# Fitting a minibinder to heme oxygenase

A histidine sits on one helix of this site, lined up with a lysine and an arginine, near a helix rich in glycine and hydrophobic side chains. The target is heme oxygenase from Viridilinea, and the binder is a 63-residue miniprotein with a strongly aromatic N-terminus.

Target sequence: MKRMLLKQLKEMTRHDHEQIGLVVDIPSRVASLDSYRMLLARFYGFYAPLEETLAHVADLTAVVDDLEARYKLALLARDLLALGLSHDELIKLPRCQALPPLPNVAAALGCLYVTEGSTLGGQILVRQLQGALQLGPEHGLAFFYAYGPTTGSMWRRFGAQLEAYATTPEREAEVVAGTKATYRTMQEWIVNG

Starting binder: MFFFFFYFFYLYFMDKKEFKEMAKKLLEMAKKNPKLGVDRSFLKEQYLSVFPGSDDFESLIFN

Folding the sequences together gives this model.
């Protein structure tokens, strides 16, 4: 039974998704190179501790066997350095201390639903930012470009991993909780900067 | 207007009508700036990601 949880997850988190889109207001944050650098710095401060947490969730790599290929922190670092931050400035960036609780694999899968799902929208945003800010995947857009041509296959593989794991009502509820917590904490972190 | 910036969090939630309208605008932008890299292959990958298992890409986007 493939993709039934993804459909349910989509419906159950629609409001949370709509809320983060309105509150974060990506269009205003990418209107200039300066605001774009600030947005990337804010994402860096969220992804750095988040990915460290994901790396320590017991048994997650048994379910998401390509987890290391899904990390984005290096892409954010590359973008920020390309856009003029020094290494000292990068390591001193503020880090989120109010991360989503990720006590188990199901919650972590819910978190990854948010971070992997956003890579689809990143493909569209990159096209607009190349023209608007004169950037590219090798200069400032690596994070949003993410997997580039393989973004669709990365998303489909993640969906299969999620649905193979979350096969009980208890696991499904924990995935939903992780997704909601990730949307909430991400938007709170970005807007409070 | 940069309508597509809202799609960073929204793309996966689109229905086919919204996807078609987005694709039309992307293709119009690409006519004015071919360096954007918006072509059939790019749009097909986005389509398959949003609508897995669907087979109406050509008719939806290109009539």
């Amino acid at each position: 039974m493939k993709r039934m949880l993804l459909k349910q997850l989509k419906e159950m988190t629609r409001h949370d998704h709509e809320q983060i889109g309105l509150v974060v207001d990506i269009p205003s944050r990418v209107a200039s190179l300066d605001s774009y650098r600030m947005l990337l710095a804010r994402f860096y401060g969220f992804y750095a501790p988040l990915e460290e947490t994901l790396a320590h969730v017991a048994d997650l790599t048994a379910v998401v066997d390509d987890l290391e290929a899904r990390y984005k922190l290096a892409l954010l670092a590359r973008d920020l350095l390309a856009l003029g931050l020094s290494h000292d400035e990068l390591i001193k960036l503020p880090r989120c201390q109010a991360l989503p609780p990720l006590p188990n694999v199901a919650a972590a899968l819910g978190c990854l639903y948010v971070t992997e799902g956003s890579t689809l929208g990143g493909q569209i945003l990159v096209r607009q930012l190349q023209g608007a800010l004169q950037l590219g995947p090798e200069h400032g857009l690596a994070f949003f470009y993410a997997y580039g041509p393989t973004t669709g296959s990365m998303w489909r593989r993640f969906g299969a991993q999620l649905e193979a794991y979350a096969t009980t009502p208890e696991r499904e509820a924990e995935v939903v909780a992780g997704t909601k917590a990730t949307y909430r904490t991400m938007q709170e972190w970005i807007v409070n900067g | 207007m940069f309508f597509f910036f809202f799609y960073f969090f929204y793309l996966y939630f689109m229905d086919k009508k919204e996807f078609k309208e987005m694709a039309k605008k992307l293709l119009e932008m690409a006519k004015k700036n071919p360096k954007l890299g918006v072509d059939r292959s790019f749009l097909k990958e986005q389509y398959l990601s949003v609508f897995p298992g669907s087979d109406d890409f050509e008719s939806l986007i290109f009539n």

All structures and binding outcomes here are computed, not measured.

At the start, the binder's first helix lies against that histidine, target His17, while its later helices touch target Leu120 and Ile124. Each variant edits the working design, meaning the best binder so far.

## The first helix and the supporting helices

The F5W/L36V edits are predicted to spare affinity for the target. In the binder's first helix, Trp5 covers much the same hydrophobic patch as Phe5, including target Ile26, Val30 and Leu125. Binder loop position 36 trades a backbone hydrogen bond to target Arg127 for packing against it. The larger ring seems tolerated, but neither edit is kept.

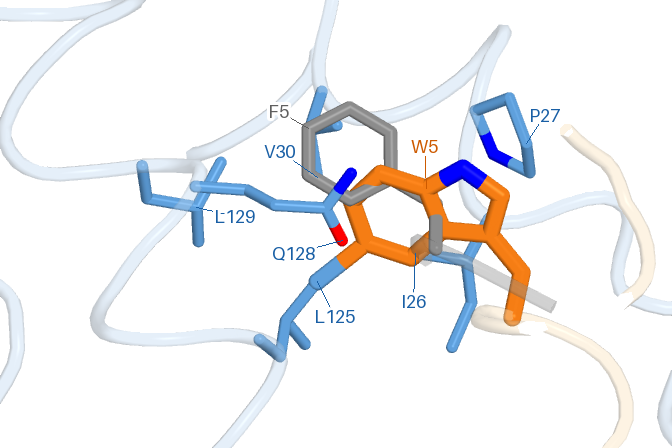
F5W beside target Ile26, Val30 and Leu125, with the old side chain gray, the new one orange and target residues blue. Here and below, any dashes link polar atoms that lie close in one sampled model; the discussion ignores those that don't recur across predictions.

It seems that F13S/E45K, placed in the working design, is unfavorable to predicted binding. Binder Phe13 had rested against target Lys10, Arg14 and His17, while Glu45, in the binder's third helix, only grazed the target. The variant cannot be placed reliably, leaving the cause unclear, and it is dropped.

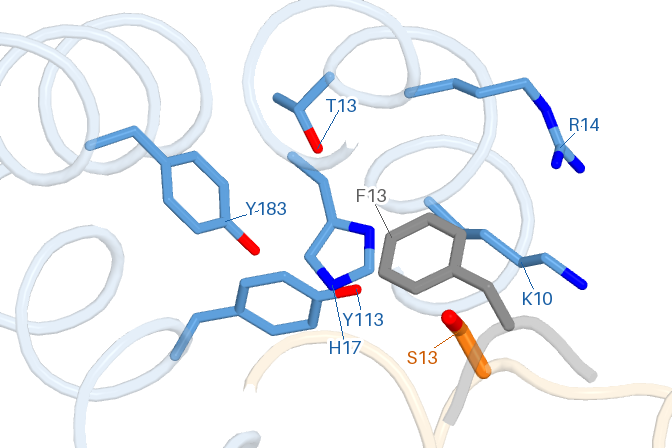
F13S near target Lys10, Arg14 and His17.

If F2S/F13S/V38W/Q46L is introduced, the predicted verdict for binding is improvement. Binder Trp38 packs against target Ile124 and Gln128 and hydrogen-bonds to the Ile124 backbone, whereas valine touched target Arg127. Binder Leu46 settles onto target Leu120 and Ile124, plausibly suiting that greasy surface better than glutamine. Binder Ser13 hydrogen-bonds to target Lys10 and Tyr113, and binder Ser2 makes no lasting contact. F13S has now accompanied both a loss and a gain, and no single edit can take the credit. All four carry forward.

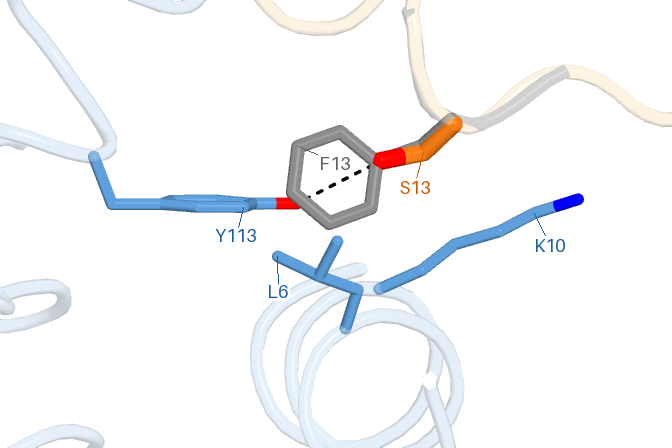
F13S near target Lys10 and Tyr113, with the old binder laid onto the new pose.

Carrying D15F/L26F/F42W/L46V, the binder is greatly impaired in predicted binding relative to the working design. Binder Phe42 and Leu46 had together covered target Leu120, Gln123, Ile124 and Arg127. Enlarging one and shortening the other may spoil that fit, though there is no dependable structure to confirm it.

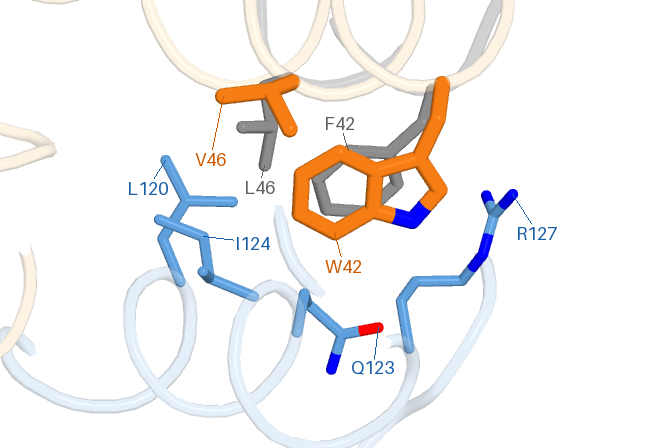
F42W/L46V laid onto the earlier pose, near target Leu120, Ile124 and Arg127.

## Along the glycine-rich helix and His17

The Y12E/K35Y edits leave modelled affinity about where it was. Binder Glu12 keeps tyrosine's packing against target Leu120 and Trp155 but loses its hydrogen bonds to target Thr119 and Thr151. Binder Tyr35 reaches target Ala132, where lysine had only brushed target Gln128. Gains and losses may cancel, and the working design stays.

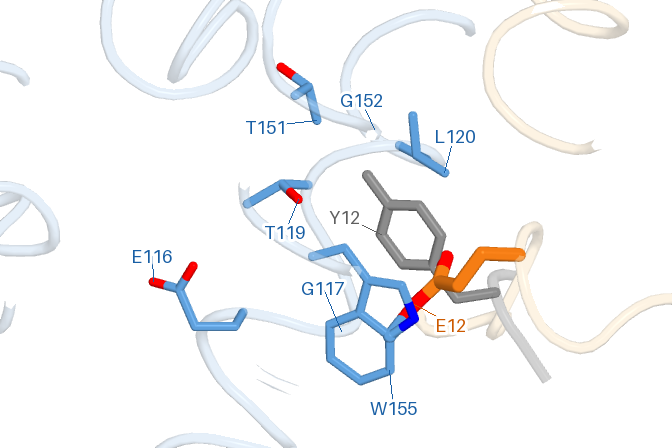
Y12E among target Thr119, Leu120 and Trp155.

Placed in the working design, F6R/Y7S appears inconsequential for predicted binding. Binder position 6 moves from target Glu18 to Gly21 and Leu22, and position 7 hardly engages the target with either side chain. Neither ring seems essential in this pose, and the edits are not kept.

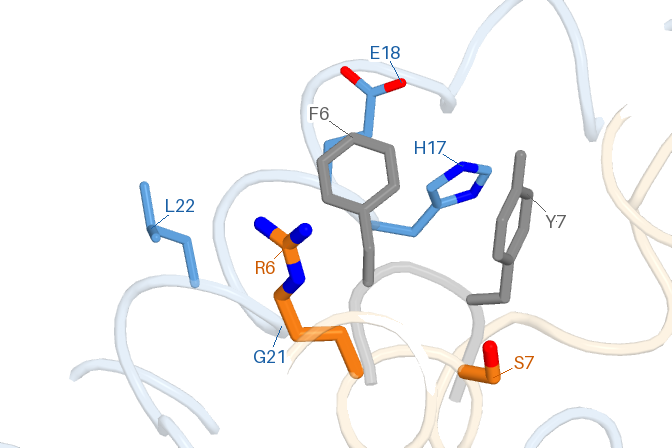
F6R/Y7S near target Glu18, Gly21 and Leu22.

With F4M/L46A introduced, the computed verdict is impairment. Binder Phe4 and Leu46 had both touched target Ile124, with the leucine also reaching target Leu120. Alanine may be too short to cover this patch, but the variant has no trustworthy pose, and the edits cannot be separated.

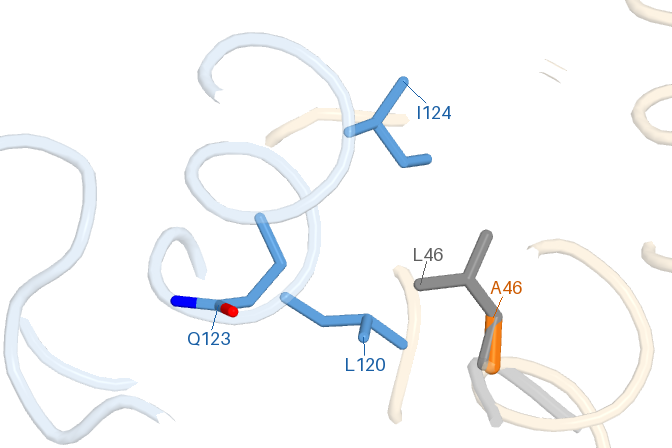
L46A beside target Leu120, Gln123 and Ile124.

Carrying Y12H/S13I, the binder is greatly improved in predicted binding. Binder His12 exchanges tyrosine's hydrogen bonds for new ones to target His17 and the Gly117 backbone, while packing against target Tyr113 and Trp155. Its compact ring can both donate and accept hydrogen bonds, which may suit this spot. Binder Ile13 gives up serine's hydrogen bonds and lies against target Lys10, Arg14, His17 and Tyr113.

Farther away, the backbone of binder Phe3 gains a hydrogen bond to target Asp25, and binder Phe4 reaches target Val30 and Gln128. The benefit may therefore be spread along the interface. Both edits enter the working design, with the credit shared.

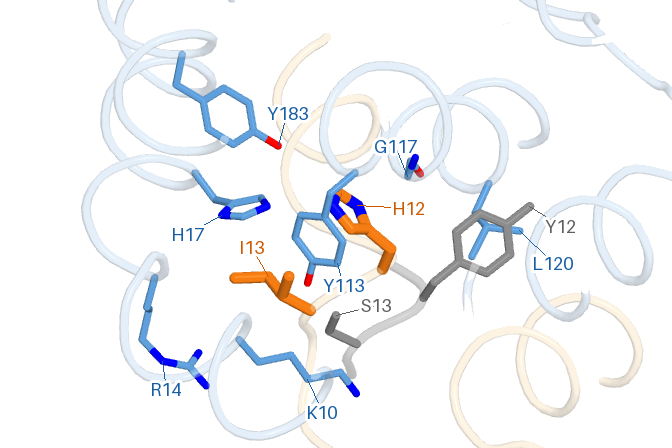
Y12H/S13I among target Lys10, His17, Tyr113 and Gly117.

## The N-terminus and the Asp25 loop

The F3N/F4L/F6Y/W38I edits compromise predicted affinity. Binder positions 3, 5 and 6 lose their backbone hydrogen bonds to target Asp25. Binder Leu4 keeps only target Gln128, and binder Ile38 only target Arg127. The smaller side chains probably cover less surface than the rings they replace, and the variant is set aside.

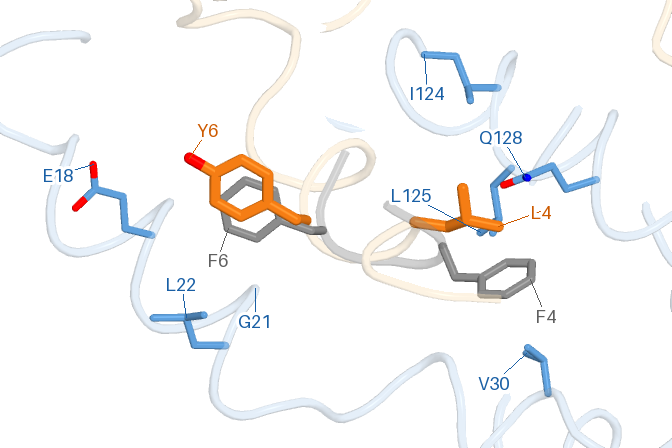
F4L/F6Y near target Gly21, Val30 and Gln128.

It seems that S2N/F4R/V50Y/P52F is highly unfavorable to modelled binding. Binder Asn2 loses serine's hydrogen bond to target Asp25, and binder Arg4 leaves target Val30 and Leu125, a patch likely ill-suited to a charge. The new rings at binder positions 50 and 52 do find partners, including target Trp155 and Arg156, but apparently cannot compensate.

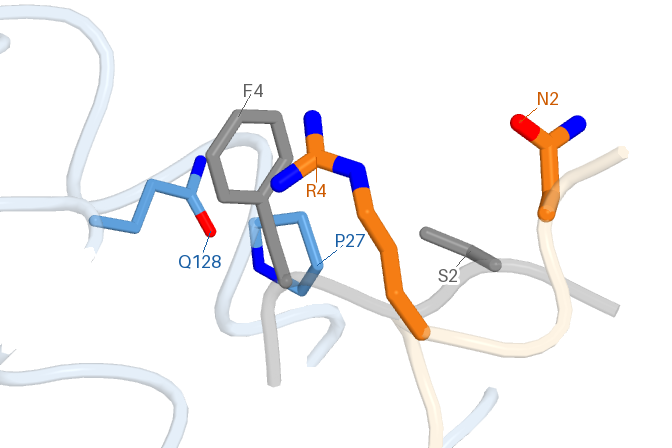
F4R/S2N near target Pro27 and Gln128, with the old binder laid onto the new pose.

If F5I/F6Y is introduced, binding is expected to suffer. Binder Phe5 had nestled among target Val24, Val30, Leu39, Leu125 and Phe144, whereas isoleucine touches only target Gly21 and Pro27. Binder Tyr6 makes no stable contact. Since tryptophan was tolerated at position 5 earlier, that position may need a large ring as well as hydrophobicity, though F6Y could also contribute.

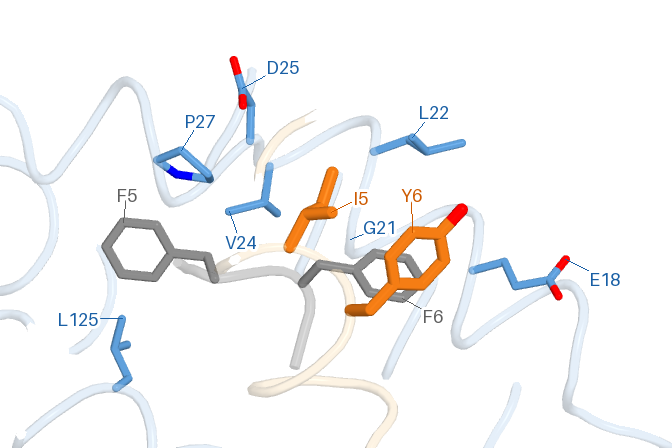
F5I/F6Y near target Gly21, Val24, Asp25 and Pro27.

## The Ile124 and Arg127 flank

Carrying S2T/Y7D/L26A/F42M, the binder is predicted to bind far more weakly than the working design. Binder Tyr7, Leu26 and Phe42 had all converged on target Ile124. Substituting a charge, a short side chain and a flexible one could dismantle that hydrophobic cluster, but no reliable pose is available to check.

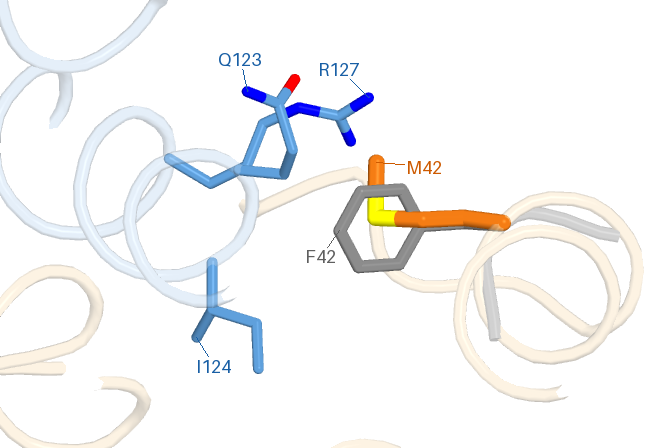
F42M laid onto the earlier pose, beside target Gln123, Ile124 and Arg127.

The F3N/Y10K/G37K/S49N edits reduce computed affinity. Binder Lys10 forms a salt bridge with target Glu18, but puts positive charge near target Arg14, to which tyrosine had hydrogen-bonded. Binder Lys37 loses the backbone bond to target Arg127, and binder Asn3 the one to target Asp25. Binder Asn49 adds a contact with target Gly152, seemingly too little to offset these changes.

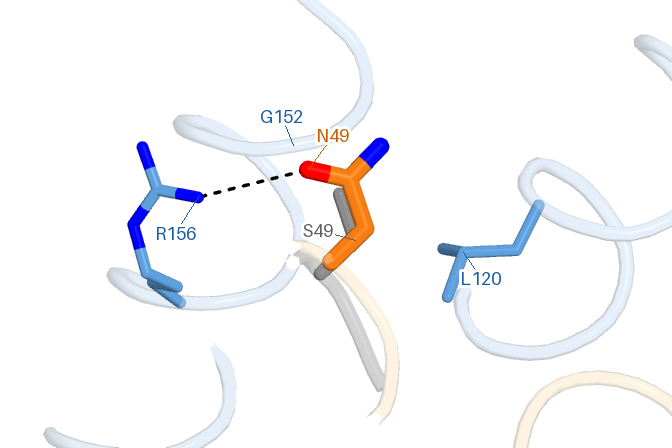
S49N near target Leu120, Gly152 and Arg156.

In the working design, F4L/G37L looks strongly unfavorable to predicted binding. Binder Leu37 preserves the backbone bond to target Arg127, but binder Leu4 loses hold of the target, the pose shifts, and backbone bonds to target Asp25 disappear. Either the missing ring or the loss of glycine's flexibility could be responsible.

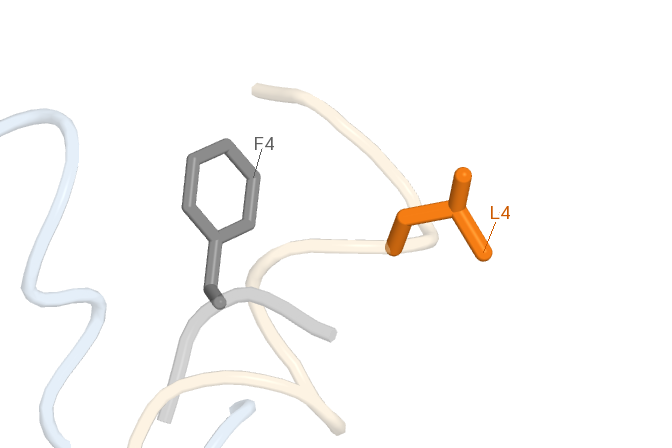
F4L, with the old binder laid onto the new pose.

## The pocket around the first helix

If F6M/F8L/L26F/L36M is introduced, the predicted verdict is severe impairment. Binder Phe8 had reached target Phe43, Phe143 and Phe144, an aromatic cluster that leucine misses. Binder Met6 and Phe26 make no lasting target contact, and binder Met36 loses the backbone bond to target Arg127. An underfilled pocket is one plausible cause among several.

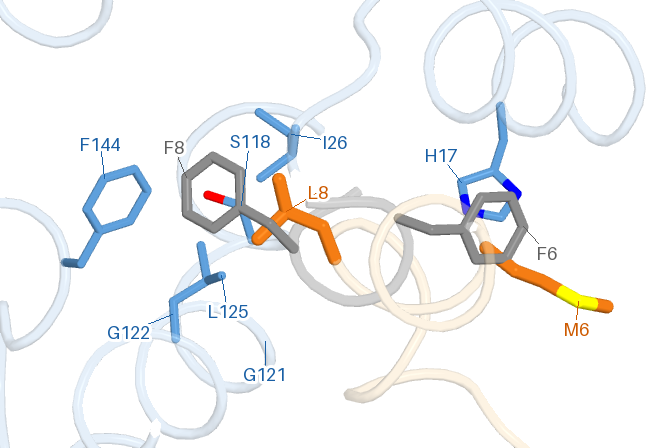
F8L/F6M near target Ser118, Gly121, Leu125 and Phe144.

Carrying F4L/F6Y/Y10K/H12A, the binder is impaired in modelled binding. Binder Ala12 still touches target Gly117 and Trp155 but cannot supply histidine's hydrogen bonds. Binder Lys10 again meets both target Glu18 and Arg14, binder Leu4 retains only target Gln128, and backbone bonds to target Asp25 are lost. Any of these could contribute, and the working design stays.

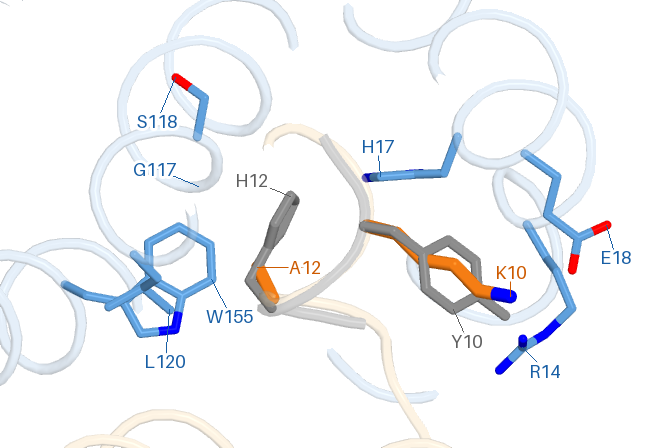
H12A/Y10K near target Arg14, His17, Glu18 and Gly117.

## What this target wants from a binder

The best design overall carries F2S/Y12H/F13I/V38W/Q46L relative to the start, and is predicted to bind far better, with a confidently modelled interface.

Final binder: MSFFFFYFFYLHIMDKKEFKEMAKKLLEMAKKNPKLGWDRSFLKELYLSVFPGSDDFESLIFN

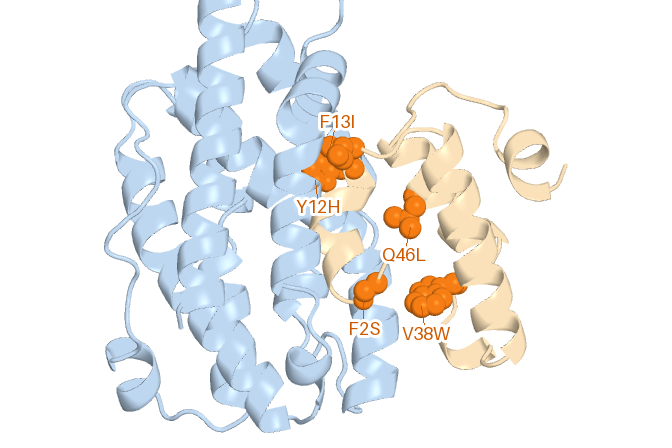
The final complex, with the target pale blue, the binder pale orange and side chains that differ from the start as orange spheres.

The predictions favor an aromatic N-terminal segment, with binder Phe4, Phe5, Phe8 and Phe9 against the target's hydrophobic surfaces, although Phe9 was never varied. Near target His17, they favor a compact hydrogen-bonding ring at binder position 12 paired with a branched hydrophobic side chain at 13, here histidine and isoleucine. Around target Ile124, they favor substantial hydrophobic cover from binder Leu26, Trp38, Phe42 and Leu46.

They disfavor replacing the rings at binder positions 4, 5 and 8 with aliphatic side chains, placing positive charge at 4 or 10, and shortening Leu46. These edits all came in combinations, so each preference is an inference. The most consistent warning concerns target Asp25: once the binder's N-terminal backbone engages it, every weaker variant with a usable pose loses some of that hydrogen bonding. The predictions favor keeping that segment seated, even over gaining contacts elsewhere.